The starting design is a nanobody that sits against a largely helical surface of an acyl carrier protein from an unclassified Candidatus Epulonipiscium, touching it with all three CDR loops.

Target sequence: MTFDKVKEIISNNLNIPISKIKLKSRLLHDFNADSLDLYQIVMNIEMDFDFEIDEKDIYKIKRVQDIVFIIDDKLSTDIDKKTENF

Starting nanobody: QVQLVETGGGLVQPGGSLRLSCAASGFRFVFADMGWARQVPGKGLEWVSYINFYGETDYQDSVKGRFTISRDNAKSTVYLQMNSLKPEDTAVYYCATRYVDVETLTLEPSWGQGTQVTVSS

Computed backbone of the complex, before any changes:
């Protein structure tokens, strides 16, 4: 679910087929994504998932799975905050 | 606006060390590649070292093993540790960046004003 959405964003931003995008794919070394490409991918993720990625986490993004982990961690944290109120 | 401010230059004896600092502002450092170039008297500008946004580094052959580039992302600062300095390292050292201009969606170059390093007895 998260990975499918991330694949679509990466495919559209980098003009590469979805079938070439794996969890372990390296954004710079496998896709030649430069810092402008990463900026655009991060911006589109933040818009689609409606949250801000902390800069500490942005510096850690090297592989597609790093993006998926950031999103899933944020979604899990938001669920936990709601359950804490109950 | 975009600003790069170098500090840490000075006079040092051969074999000595200096640490240059470059404080960056006016752009998102997290999306920037950073580097150092130098202007040797009577010669052109030459690159020295760079560090990309992932933290990967490269060096001109003449400084490998003696110079180390690093970045402190929390302080938006890049450093050049210069060890085993030689008279031929005498130059004005410039901090450089390729940063994302968010209004034009382009990678733009920028340079600092430079700091003098003099290696002499």
């Amino acid at each position: 679910m998260t990975f499918d959405k991330v694949k679509e964003i990466i495919s559209n931003n980098l003009n590469i087929p979805i079938s070439k995008i794996k969890l372990k794919s390296r954004l710079l070394h496998d896709f030649n994504a430069d810092s402008l490409d990463l900026y655009q991918i991060v911006m589109n993720i933040e818009m689609d998932f409606d949250f801000e990625i902390d800069e500490k986490d942005i510096y850690k993004i090297k592989r597609v799975q790093d993006i998926v982990f950031i999103i899933d961690d944020k979604l899990s944290t938001d669920i936990d905050k709601k359950t804490e109120n109950f | 606006q975009v600003q790069l401010v170098e500090t840490g230059g000075g006079l040092v004896q051969p074999g000595g060390s200096l640490r240059l600092s470059c404080a960056a502002s006016g752009f998102r450092f997290v999306f920037a590649d950073m580097g150092w170039a130098r202007q040797v008297p009577g010669k052109g500008l030459e690159w020295v070292s760079y560090i990309n946004f992932y933290g990967e580094t490269d060096y001109q052959d003449s400084v490998k093993g003696r110079f180390t580039i690093s970045r402190d992302n929390a302080k938006s600062t890049v450093y050049l540790q210069m060890n085993s300095l030689k008279p031929e390292d005498t130059a004005v050292y410039y901090c450089a960046t390729r940063y994302v201009d968010v209004e034009t969606l382009t990678l733009e170059p920028s340079w600092g004003q430079g700091t003098q390093v003099t290696v002499s007895s």

Residues are numbered sequentially along each chain, not by an antibody scheme. All structures and binding changes here come from computation, and none is measured at the bench.

In CDR1, R28 forms a salt bridge with target E55. V30 rests against target E55, I58 and Y59, and its backbone hydrogen-bonds to Y59. F31 lies among target L38, Y39, V42 and I58, with a backbone hydrogen bond to S35. In CDR2, F53 meets target S35 and L38, Y54 covers target L28, I61 and K62, and E56 hydrogen-bonds to target H29. From CDR3, V100, V102 and L105 gather around target Y39, while V100 and L107 reach target L36. Framework N73 leans on target Y59.

Every mutation is in the nanobody, and each mutant is compared with the parent sequence, meaning the best design up to that point.

V30R/R98K, compared with the parent sequence, is predicted to reduce affinity for the target sharply. The mutant has no reliable placement, so its contacts cannot be read. In the parent, R98 only grazes target D34, whereas V30 fits against target I58 and Y59. A long, charged arginine may suit that nonpolar spot badly, but the two mutations cannot be separated here.

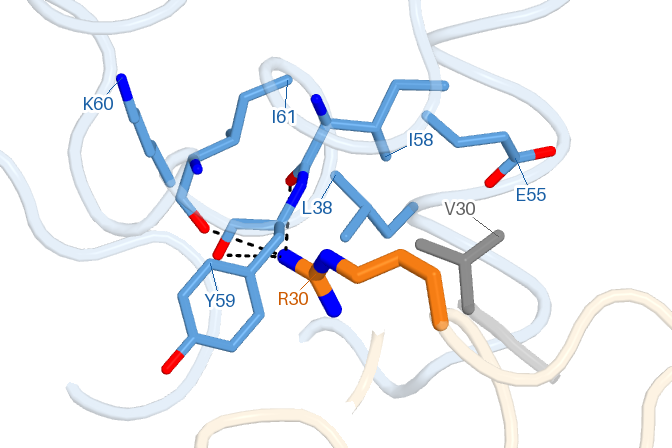
V30R near target E55, I58 and Y59, with the old side chain in gray, the new one in orange and target residues in blue. Dashes in these pictures mark polar contacts in a single prediction; some don't hold up in repeat predictions, and the text doesn't count them.

In this model, Y54A appears to leave the nanobody better at binding the target. The tyrosine lies across target L28, I61 and K62, while alanine only brushes L28 and K62. Its neighbor in CDR2, F53, now gains contact with target L28. Perhaps the bulky ring keeps the loop from settling, a reminder that a side chain can touch the target without helping. Y54A is carried forward.

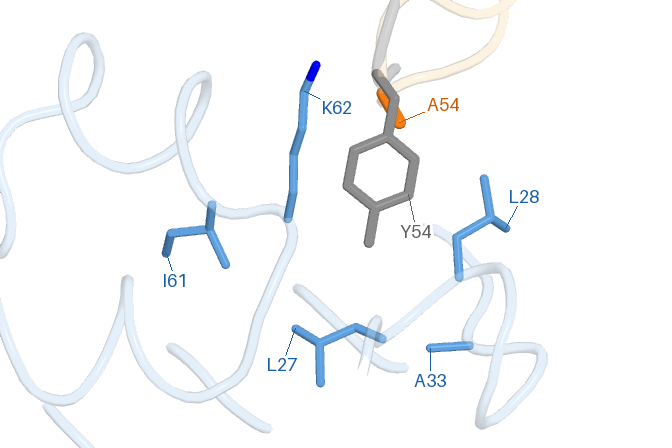
Y54A beside target L28, I61 and K62.

With V30G, predicted binding comes out far weaker than for the parent. Glycine has no side chain to lay against target E55, I58 and Y59, and the backbone hydrogen bond moves from Y59 to E55. Binder R28 gains some packing with target E55, which apparently cannot replace the lost nonpolar contact. Glycine may also loosen CDR1.

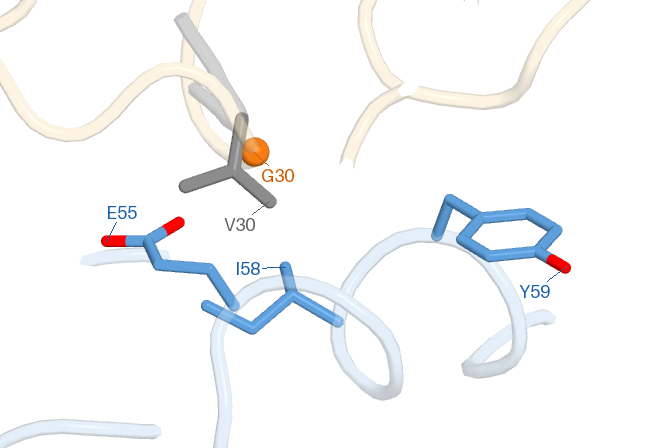
V30G with target E55, I58 and Y59.

The next mutant, F29R, is computed to be a much looser binder than the parent, and the model cannot place it with any certainty. F29 makes only glancing contact with target Y59, so lost contacts explain little. A hydrophobic residue here often supports CDR1 from within, and a charge could disturb the loop that presents V30 and F31.

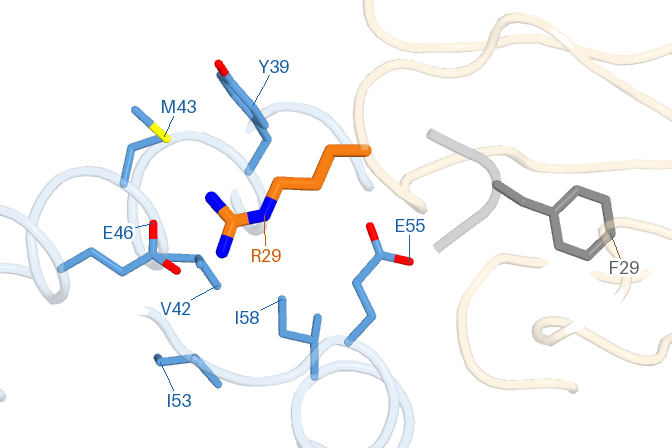
F29R laid onto the parent's pose, with target Y39, V42, E55 and I58.

Relative to the parent, V100L makes the nanobody a far poorer binder in the prediction. Leucine touches the same target residues as valine, L36 and Y39. Elsewhere, binder F31 loses target V42 and binder E56 gains target L28. The longer side chain in CDR3 may shift the whole nanobody enough to unseat F31.

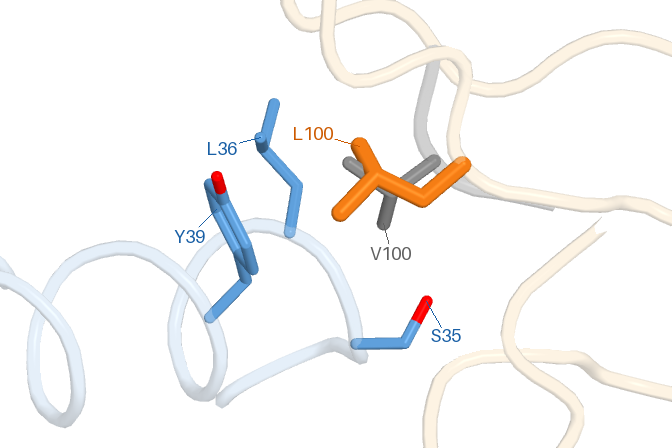
V100L with target S35, L36 and Y39.

Once D33L is made, the modelled interaction with the target is severely undermined. Aspartate and leucine alike make only faint contact with target S35, so the contacts do not account for the loss. This CDR1 position may need a small or polar residue next to the serine.

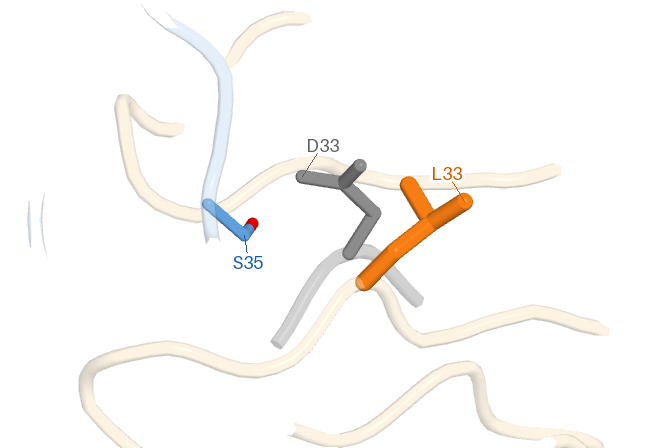
D33L beside target S35.

F53W is predicted to enhance affinity over the parent. Phenylalanine already contacts target L28, D34, S35 and L38. Tryptophan keeps these, extends to target A33 and hydrogen-bonds to its backbone. Binder A54 also settles against target K62, and binder L107 against target D34. The indole plausibly suits this site because it offers both a broad face for the leucines and an NH for an exposed loop carbonyl. F53W joins Y54A in the parent.

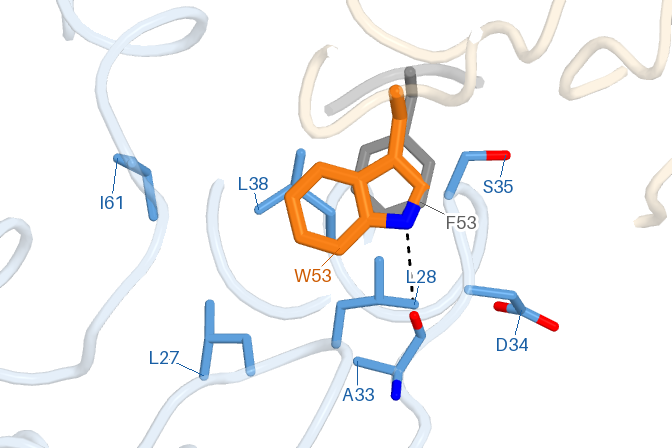
F53W among target L28, A33, D34, S35 and L38.

In the model, V102Y/T106E appears to leave the nanobody worse at binding. Tyrosine contacts target Y39 as valine does, and position 106 stays at the fringe of target L36. Binder L105, however, loses its contact with target Y39. The larger ring might displace it, or the new charge might alter CDR3, and this mutant cannot tell us which.

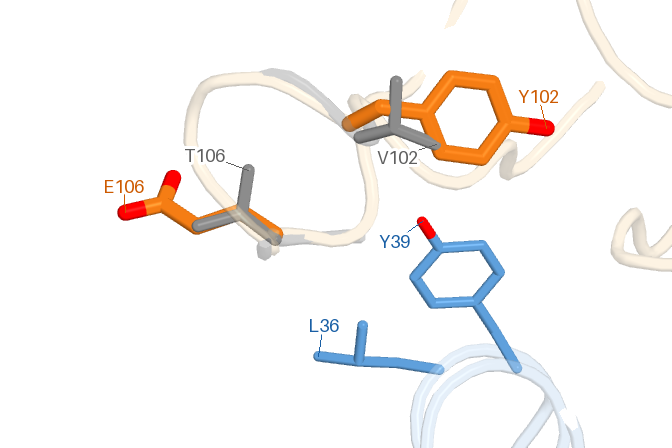
V102Y/T106E with target L36 and Y39.

With V30I, computed binding is weaker than for the parent. Isoleucine still lies against target E55, I58 and Y59, but the backbone hydrogen bond to Y59 disappears. One extra carbon may be enough to hold the CDR1 backbone too far away.

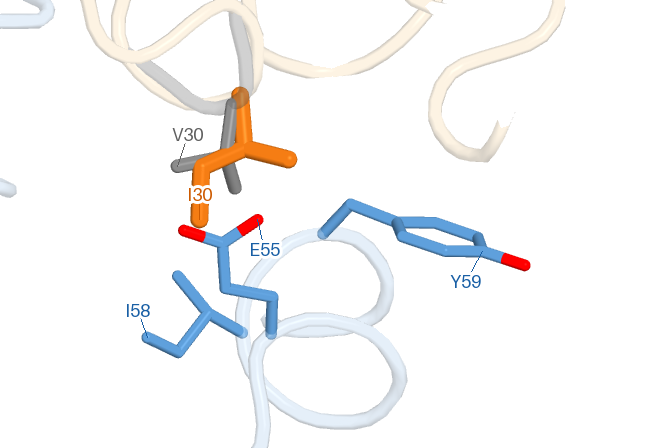
V30I against target E55, I58 and Y59.

Now take F29M/D101N, which is predicted to be a tighter binder than the parent. Methionine, like phenylalanine, just skims target Y59, and position 101 in CDR3 has no lasting target contact before or after. The new contact is elsewhere, between framework R71 and target Y59. The benefit is probably indirect and cannot be assigned to either mutation, although methionine, unlike arginine, keeps position 29 hydrophobic. Both mutations are carried forward.

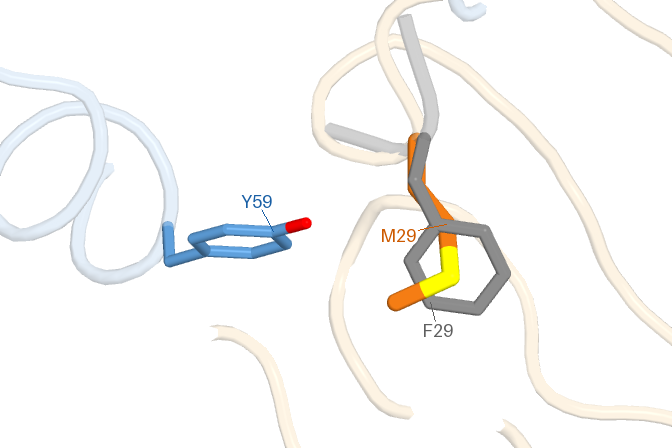
F29M near target Y59.

Relative to this updated parent, V30I makes the nanobody a poorer predicted binder. As before, the side chain keeps its contacts with target E55, I58 and Y59 while the backbone hydrogen bond goes. Binder R71 also comes away from target Y59. Seeing the same loss in two backgrounds supports the idea of a tight size limit.

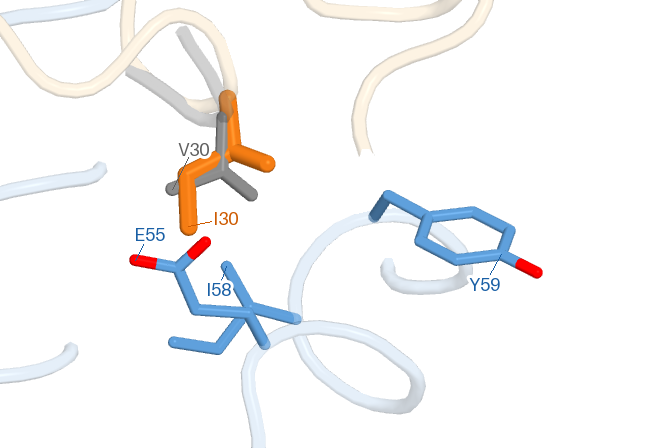
V30I in the updated parent, with target E55, I58 and Y59.

Once V100F is made, the predicted interaction is badly undermined, and no dependable bound arrangement emerges. Valine fits against target L36 and Y39 in the parent. Taken with V100L, this suggests that the space suits a short, branched side chain and that hydrophobicity alone is not enough.

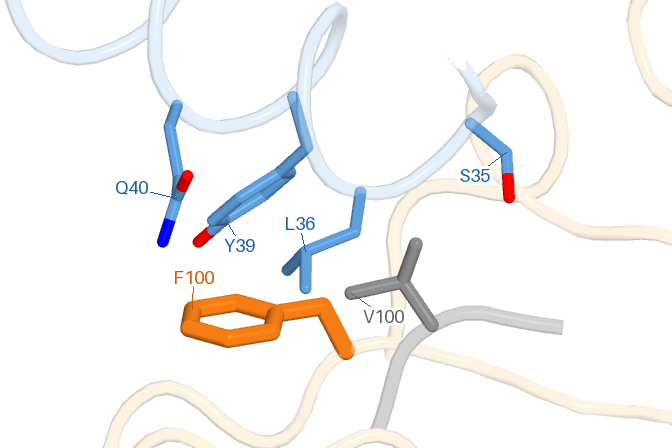
V100F with target S35, L36, Y39 and Q40.

F31S/L105Q is predicted to reduce affinity greatly, and the position of the mutant on the target is uncertain. The mutations take away the ring lying among target L38, Y39, V42 and I58, along with a leucine that flanks target Y39. Polar replacements would be expected to cover this hydrophobic patch poorly. F31 has the broader footprint, but neither mutation is tested alone.

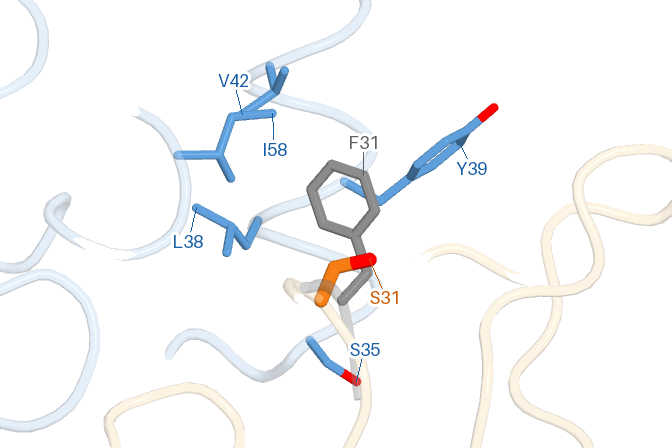
F31S with target S35, L38, Y39, V42 and I58.

In this model, V102T appears to leave the nanobody no better or worse at binding. Threonine has nearly the shape of valine and keeps the contact with target Y39. Its hydroxyl seems to be tolerated, perhaps because the position is partly exposed to water. The parent keeps valine.

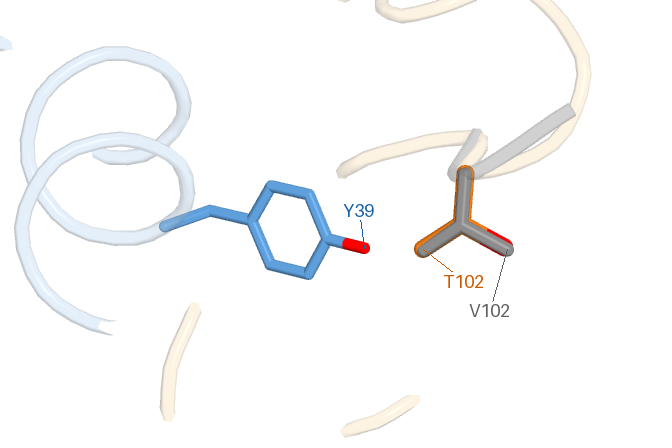
V102T beside target Y39.

With W53F, predicted binding comes out weaker than for the parent. Phenylalanine retains target L28, A33, D34, S35 and L38, but it misses L27, which tryptophan reaches in this parent, and cannot hydrogen-bond to the A33 backbone. Binder R71 also loses target Y59. This reversal supports the value of the indole's reach and its NH.

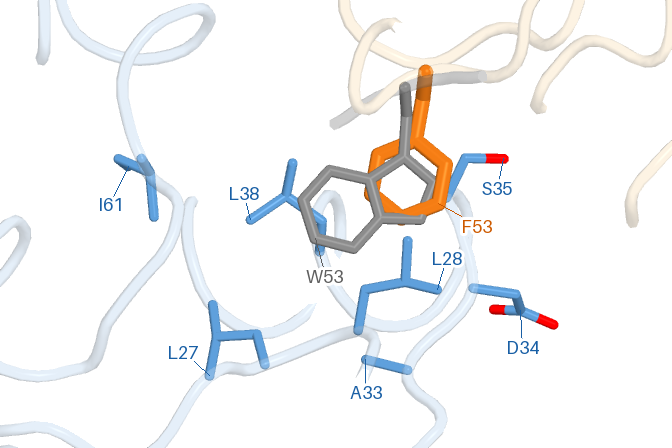
W53F among target L27, L28, A33, S35 and L38.

The mutant W53E is modelled as a far looser binder than the parent. Glutamate touches target L28 and S35 and hydrogen-bonds to S35, but gives up L27, A33, D34 and L38. Binder V30 and A54 lose their backbone hydrogen bonds to target Y59 and K62, respectively. Binder D33 gains one to target S35, yet the new polar contacts apparently cannot replace a large ring over the leucines. A negative charge near target D34 may add to the cost.

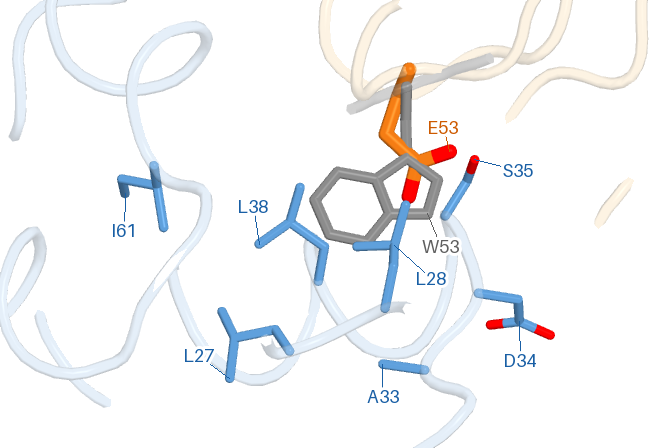
W53E with target L28, A33, D34, S35 and L38.

Relative to the parent, V30F is expected to make the nanobody a much poorer binder. The ring contacts target E55 and Y59 but loses I58, and the backbone hydrogen bond to Y59 is gone. Binder W53 also loses its packing with target A33, and binder R71 with target Y59. The ring seems too large to sit where valine does, and the disturbance reaches CDR2.

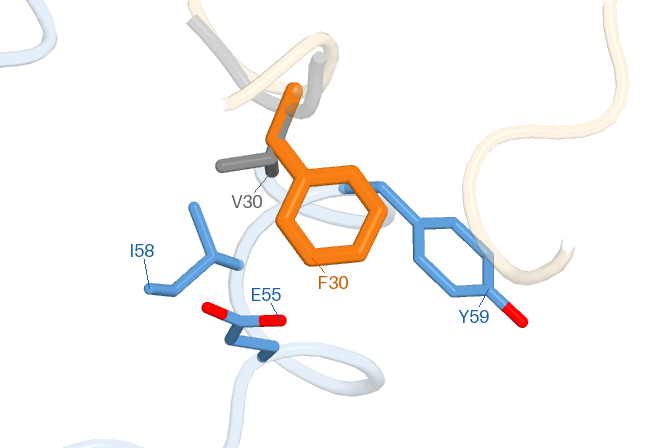
V30F with target E55, I58 and Y59.

Once W53H/R98L is made, the computed interaction is greatly weakened. Histidine contacts target D34 and S35 and hydrogen-bonds to S35, but leaves L27, L28, A33 and L38. Leucine at 98 loses the arginine's light touch on target D34 and S35. As with W53E, binder D33 gains a hydrogen bond to target S35 while binder V30 loses its own to target Y59. The resemblance points toward position 53, though R98L may contribute.

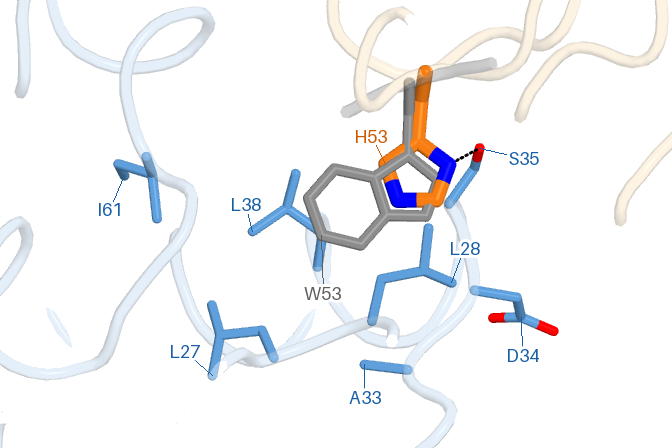
W53H with target L27, L28, D34, S35 and L38.

The best design overall is F29M/F53W/Y54A/D101N. It is predicted to bind far better than the starting nanobody, and its interface is modelled with confidence.

Final nanobody: QVQLVETGGGLVQPGGSLRLSCAASGFRMVFADMGWARQVPGKGLEWVSYINWAGETDYQDSVKGRFTISRDNAKSTVYLQMNSLKPEDTAVYYCATRYVNVETLTLEPSWGQGTQVTVSS

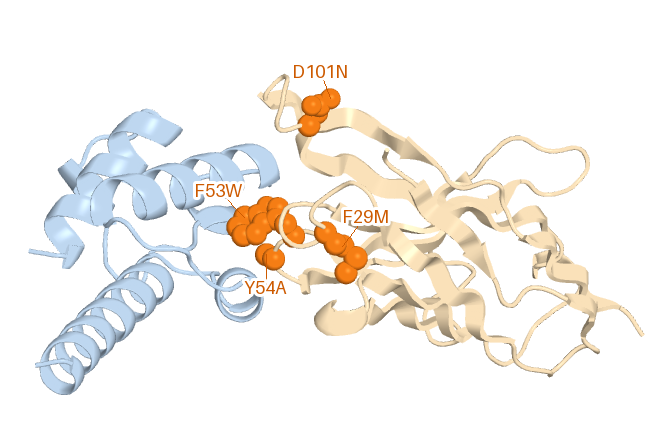
The final complex, with the target in pale blue, the nanobody in pale orange and side chains that differ from the start as orange spheres.

For this target, the predictions favor closely fitted hydrophobic side chains backed by hydrogen bonds involving the backbone. Binder position 53 does best with tryptophan, which covers target L27, L28 and L38 and bonds to the A33 backbone, and position 54 does better with alanine than tyrosine. Position 30 calls for valine against target I58 and Y59, and position 100 for valine against target L36 and Y39. Binder F31 and L105 are best kept hydrophobic around target Y39, although they are only tested together. The R28 salt bridge to target E55 and the E56 hydrogen bond to target H29 persist, but neither residue is mutated. Position 102 accepts valine or threonine.

The predictions argue against enlarging binder positions 30 or 100, placing glycine at 30, or trading the tryptophan at 53 for a smaller or charged side chain. They also disfavor arginine at 29 and leucine at 33, two positions that hardly meet the target and still appear to matter.